Side-chain swaps in a minibinder designed against kynurenine formamidase

The target is kynurenine formamidase from Paracidovorax citrulli.

Target sequence: MTTPRMLWDISAPVHAGSPVFPGDTPYSQQWCATIGPQCPVNVSALAMSPHVGTHADAPLHYDPQGATIGDVPLDAFIGPCRVIHAIGRGPLVAWEHIAHALGADRPALPQRVLVRTYERMPLDRWDAALAAYAPDTIERLADLGVVLVGIDTASIDPADSKSLDSHQVIRRRGLRVLENLVLDEVPEGDYELIALPLKLTTADASPVRAVLRTPA

Starting minibinder sequence: SDEELFDLLADFLVRANGMSEEQAREFVDDLAEALGDIDSLADFAAFAFARSRKYPEYSERLEEILA

Folding the sequences together gives this model.
Amino acid sequence: MTTPRMLWDISAPVHAGSPVFPGDTPYSQQWCATIGPQCPVNVSALAMSPHVGTHADAPLHYDPQGATIGDVPLDAFIGPCRVIHAIGRGPLVAWEHIAHALGADRPALPQRVLVRTYERMPLDRWDAALAAYAPDTIERLADLGVVLVGIDTASIDPADSKSLDSHQVIRRRGLRVLENLVLDEVPEGDYELIALPLKLTTADASPVRAVLRTPA
Amino acid sequence: SDEELFDLLADFLVRANGMSEEQAREFVDDLAEALGDIDSLADFAAFAFARSRKYPEYSERLEEILA
Repeated sequence: MTTPRMLWDISAPVHAGSPVFPGDTPYSQQWCATIGPQCPVNVSALAMSPHVGTHADAPLHYDPQGATIGDVPLDAFIGPCRVIHAIGRGPLVAWEHIAHALGADRPALPQRVLVRTYERMPLDRWDAALAAYAPDTIERLADLGVVLVGIDTASIDPADSKSLDSHQVIRRRGLRVLENLVLDEVPEGDYELIALPLKLTTADASPVRAVLRTPA
Repeated sequence: SDEELFDLLADFLVRANGMSEEQAREFVDDLAEALGDIDSLADFAAFAFARSRKYPEYSERLEEILA
């Protein structure tokens, strides 16, 4: 008998009321067909910024010469990852806030790191007090072989940042980014991440349905 | 003035994000509290307006308020 693997859906719900960076396109939906006596199907059209809800950024988001989300290799978006709790830490998640999960007495660090900063992620408002990564934290994770970082806030940079210093570390080091993860019920530990972006060949980001499951 | 900045950002949220006037003002008040000072709110507004190609007039209106 095999025990079922645990699965966590770490994705924010997306609907017309979902928070969006002010001025970016909110989610909207139009019904093109609805089930009735003469119609057997529901069909809709959607419009939204690809940065609404849980999403993966492409290099194009922060680099005018960067690859689109449809052109990035997929390997960073699936595989072993560690969830680290830095609950209530901010405004910048510094190395000392995550060092407890990286010691020599721990399993080898996987190539993907997700940081939880909220006890309860605010799903119904855009939080301008969001915790971001300190740029040095990303540098040091990259030195350890990390290829993807994620966070349960809307951005890896502060809300009022003009220079986007952490996105620039991501650009220079060639890492991938997940934002707006929902980690509320996820214990610290190691998991398999599955967070594949859509193959949008001209876009700067993609919504993802991000999940964690127990390692094989 | 500070009130002009609040009003401008709220107006932008009504037009760009489809908020009611009440929702937009509550959002701006919460944002100002979270950022902690009026200069940070102005910086946020400048960034948000510069990103909006659909509503390009807001950057100029902001400069007029801040003059």

All structures and outcomes described here come from computational prediction, and none has been measured in an experiment.

The first mutant, F47L in helix 3 of the binder, is computed to be neutral. The starting design has no reliable placement on the target, whereas in the mutant L47 rests against target F21. Leucine suits an aromatic partner, but the contact brings no clear advantage here, and the starting sequence remains the baseline.

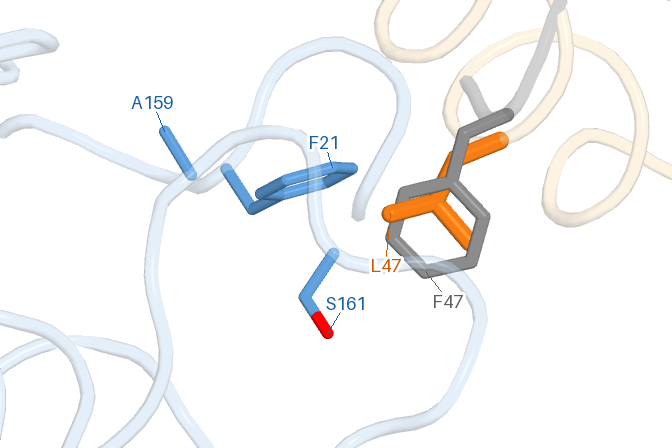
F47L beside target F21, A159 and S161, with the old side chain in gray, the new one in orange and target residues in blue. Each close-up shows one of several predicted models, with close polar atoms joined by dashes; some don't hold up in repeat predictions, and the text doesn't count them.

S52N, in the loop after helix 3, is predicted to bind slightly more tightly. The binder now takes up a defined position, with N52 hydrogen bonded to the backbone of target G23. Glycine leaves its backbone accessible, and the asparagine amide may reach it more easily than the shorter serine does. This mutant becomes the baseline.

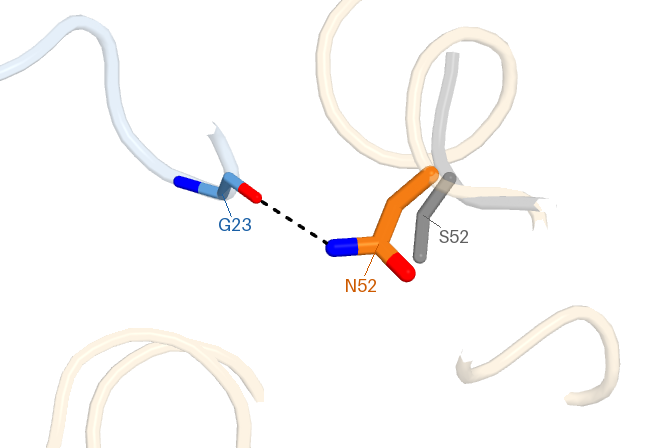
S52N shown with target G23.

The double swap L35V/A48I, in helices 2 and 3, leaves predicted binding about the same. L35 lies against target D160, while the shorter valine has no stable partner. At binder position 48, isoleucine keeps the alanine's contact with target F21 and extends it to P22. Elsewhere, binder F47 gains contact with target D160 and K162, but binder N17 loses its hydrogen bond to the target D24 backbone, and binder L31 and A34 part from target A128 and A129, respectively. Gains and losses may cancel, and neither swap is kept.

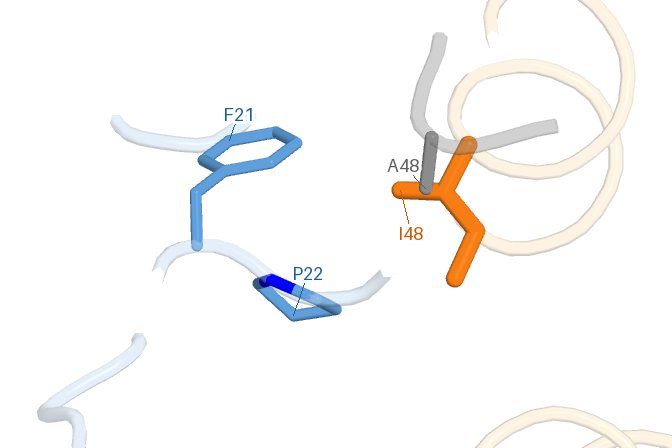
A48I shown with target F21 and P22.

D43W, in helix 3, makes no appreciable difference to predicted binding. The aspartate lies against target K162 and forms a salt bridge with it. Tryptophan spreads across target D160, S161 and K162, but gives up the charge pairing, and the hydrogen bond from binder S40 to target D160 also disappears. The broader packing appears only to compensate for these polar interactions, so the baseline keeps D43.

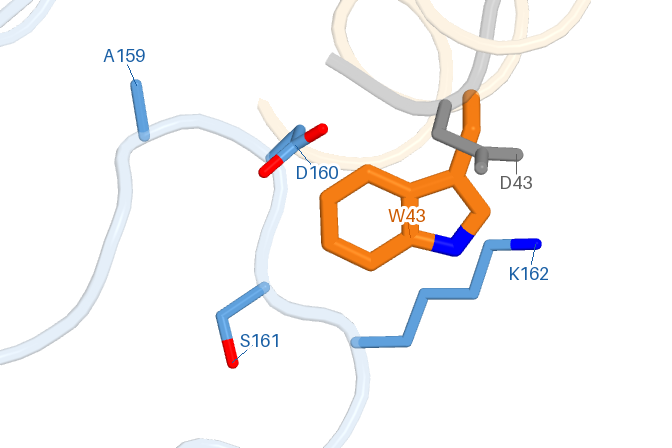
D43W alongside target A159, D160, S161 and K162.

A48S, in helix 3, is computed to be unfavorable. The alanine methyl group sits against target F21, and with serine the binder can no longer be placed with confidence. In this sequence context, a hydroxyl may be poorly accommodated beside the aromatic ring, although there is no dependable structure to confirm it. The baseline is unchanged.

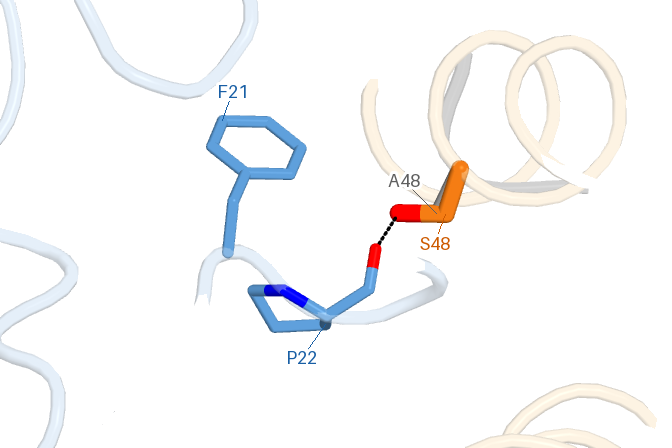
A48S beside target F21 and P22.

The helix 1 mutant N17Q is a poorer predicted binder. In the baseline, N17 hydrogen bonds to the backbone of target G23 and D24, while the mutant has no well-defined binding mode. Glutamine offers the same amide on a chain one methylene longer, which suggests that these bonds depend on reach and geometry. N17 stays.

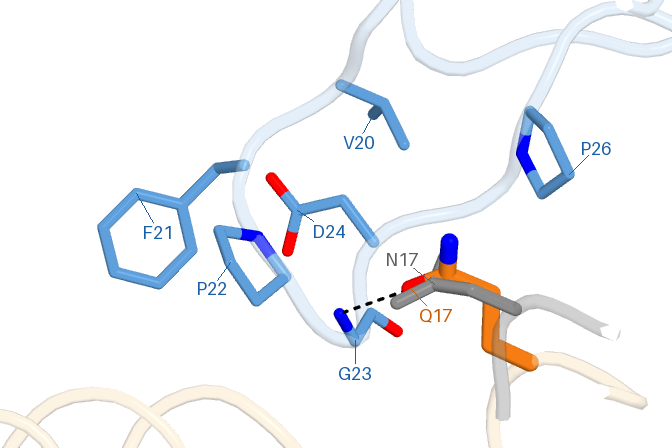
N17Q with target V20, F21, P22, G23, D24 and P26.

A48S/S59T is predicted to bind more weakly than the baseline. Binder S59, in helix 4, has no persistent contact with the target, whereas A48 touches target F21. The mutant's position is uncertain, as with A48S alone, so the added threonine offers no evident rescue. Both swaps are dropped.

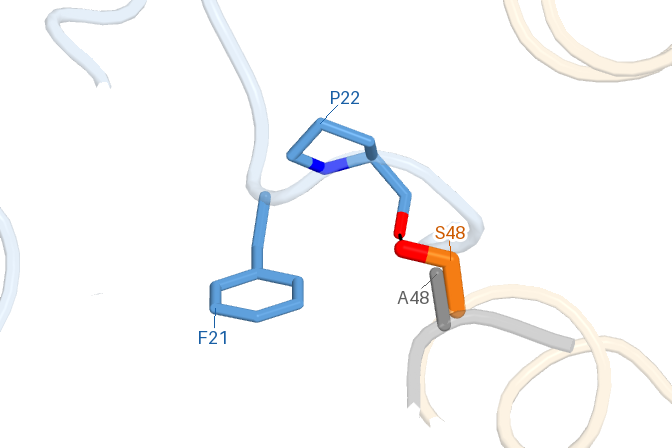
The A48S swap of A48S/S59T, with target F21 and P22.

The pair N17Q/L35K is computed to be unfavorable. It alters both the amide that bonds to the target G23 and D24 backbone and the leucine that meets target D160. A lysine could in principle pair with that aspartate, but no reliable complex emerges. Because N17Q is unfavorable by itself, the effect of L35K cannot be separated out, and the baseline stands.

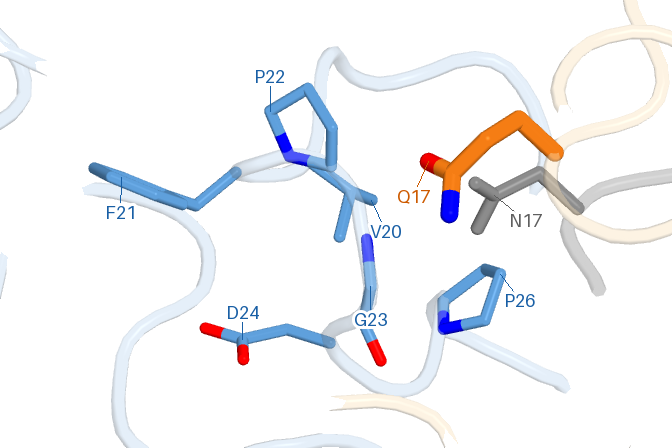
The N17Q swap of N17Q/L35K, with target V20 through D24 and P26.

With F47K, in helix 3, the design is predicted to bind more weakly. The baseline's F47 leans on target F21, and the lysine mutant has no trustworthy placement. Leucine was tolerated here in the starting sequence, so the likely problem is a charge at a nonpolar contact, more than the loss of the ring. The swap is discarded.

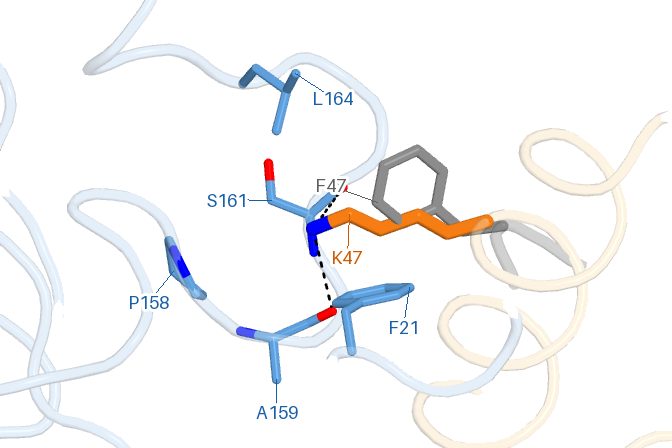
F47K among target F21, P158, A159, S161 and L164.

The triple mutant L31S/F47L/A48S is a better predicted binder. In helix 2, S31 only grazes target A128, against which the leucine had rested. In helix 3, L47 retains the contact with target F21 and adds D160 and K162, while S48 meets target P22 where the alanine met F21. Binder N52 also settles against target G23, in addition to its hydrogen bond. F47L was neutral in the starting sequence and A48S was unfavorable as a single swap, so their effects seem to depend on their surroundings. One possibility is that smaller side chains at binder positions 31 and 47 let helix 3 sit differently, but no individual swap can take the credit. All three join S52N in the baseline.

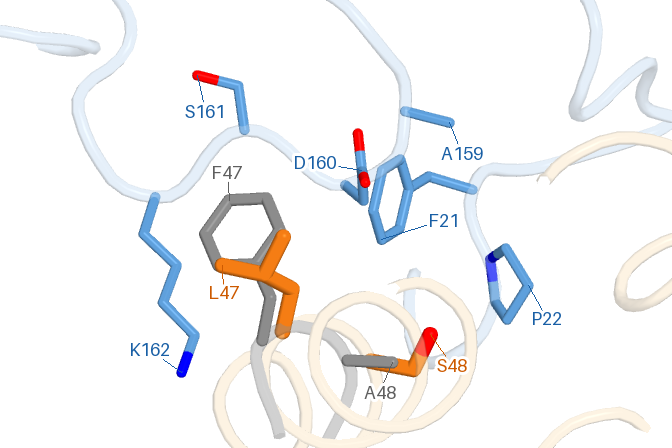
F47L and A48S with target F21, P22, A159, D160, S161 and K162.

S31L/L47S/N52L is computed to be strongly unfavorable. It restores leucine at binder position 31 while replacing L47, which contacts target F21, D160 and K162, and N52, which bonds to the target G23 backbone. The resulting complex is poorly defined. Serine offers little nonpolar surface and a leucine side chain cannot hydrogen bond, so either change could contribute, as could the returning bulk of L31. None is carried forward.

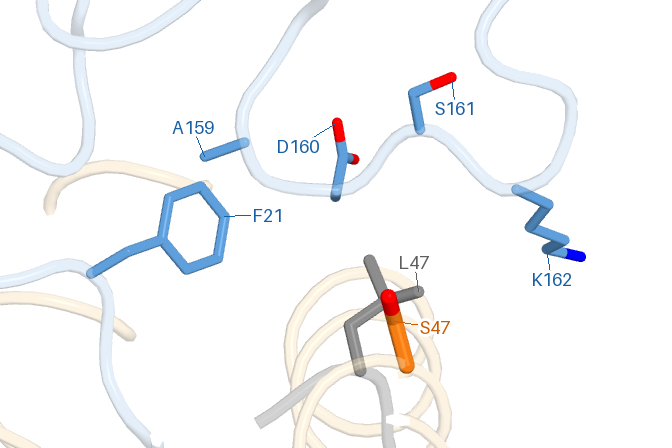
L47S with target F21, A159, D160, S161 and K162.

L13V/A34G, in helices 1 and 2, is a slightly better predicted binder. Both swaps shrink a side chain and reduce its contacts. L13 lies against target P22, which valine merely brushes, and A34 meets target A128 and A129, while glycine keeps only a glancing contact with A129. Meanwhile, binder F44 gains contact with target A128. The trimming may give that ring room to approach, though the contacts do not show which swap matters. Both enter the baseline.

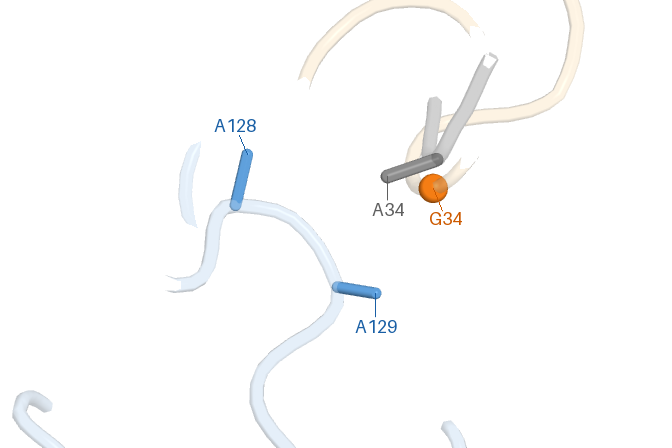
A34G next to target A128 and A129.

D2E/Q23E, in helices 1 and 2 of the binder, is computed to be neutral. Neither position has a lasting contact with the target before or after the swaps. Binder L47 picks up target S161 and binder R51 picks up target G23, while binder F44 loses target A128. These indirect shifts bring no net benefit, and the baseline is retained.

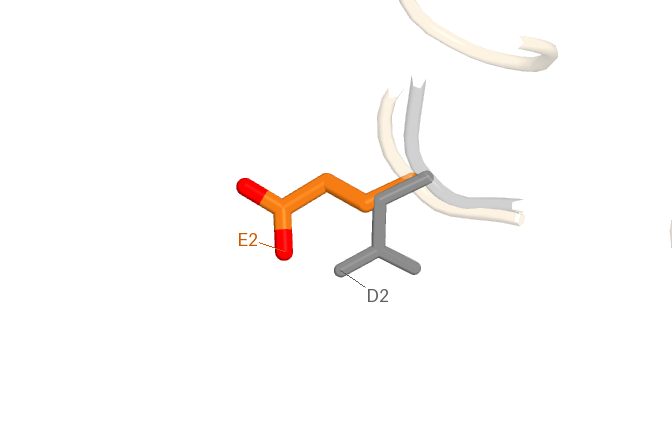
D2E, with no target residue near enough to be drawn.

L9F, in helix 1, is predicted to bind more tightly. The leucine has no consistent contact with the target, but phenylalanine reaches target P22. Aromatic rings pack well against proline, which plausibly explains the gain from this single swap. Binder S40 also comes to rest against target D160, and binder F27 loses its contact with target W126. The swap is kept.

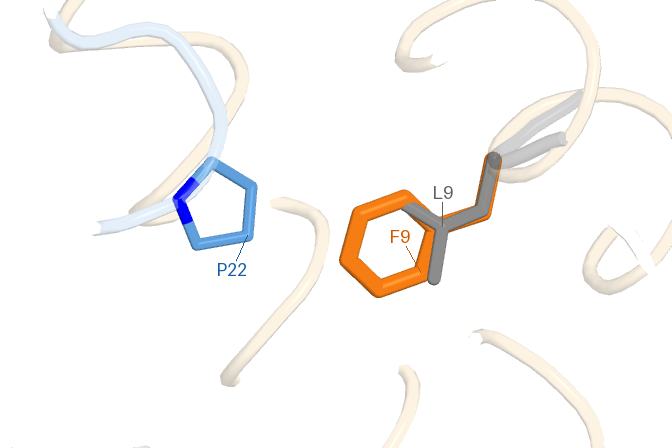
L9F shown with target P22.

The best design overall carries L9F/L13V/L31S/A34G/F47L/A48S/S52N. It is a far better predicted binder than the starting sequence, and its interface is modelled with moderate confidence.

Final sequence: SDEELFDLFADFVVRANGMSEEQAREFVDDSAEGLGDIDSLADFAALSFARNRKYPEYSERLEEILA

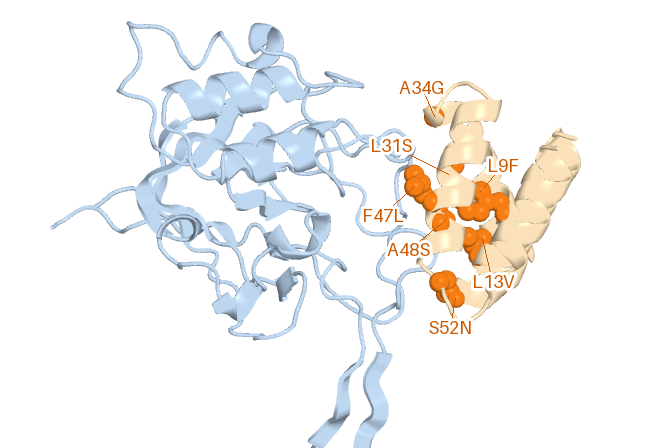
The whole final complex, with the target in pale blue, the binder in pale orange and side chains that differ from the start as orange spheres.

The predictions favor a binder that surrounds the target's loop residues F21 and P22 with largely nonpolar side chains. Binder F9, F12, F27 and F44 all meet target P22, and F44 also spans target F21, W126, A128, A159 and D160. Of these phenylalanines, only F9 has its benefit isolated by a swap. Binder position 47 favors a hydrophobic residue, with leucine linking target F21 to the loop from D160 to K162, and binder L35 adds packing against target A128 and D160.

Around this core, the predictions favor asparagine at binder positions 17 and 52, both bonded to the target G23 backbone. In the final model, binder S40 hydrogen bonds to target D160, and binder R51 lies against target F21 and forms a salt bridge with target D24. Binder D43 pairs with target K162, although it also sits near the like charge of target D160, and tryptophan does about as well where it was tested. Smaller side chains at binder positions 13, 31, 34 and 48 are supported only in the combinations tried. The changes to avoid, as computed, are lengthening N17 to glutamine, placing lysine at position 47, introducing S48 without its accompanying swaps at 31 and 47, and giving up the packing of L47 together with the amide of N52.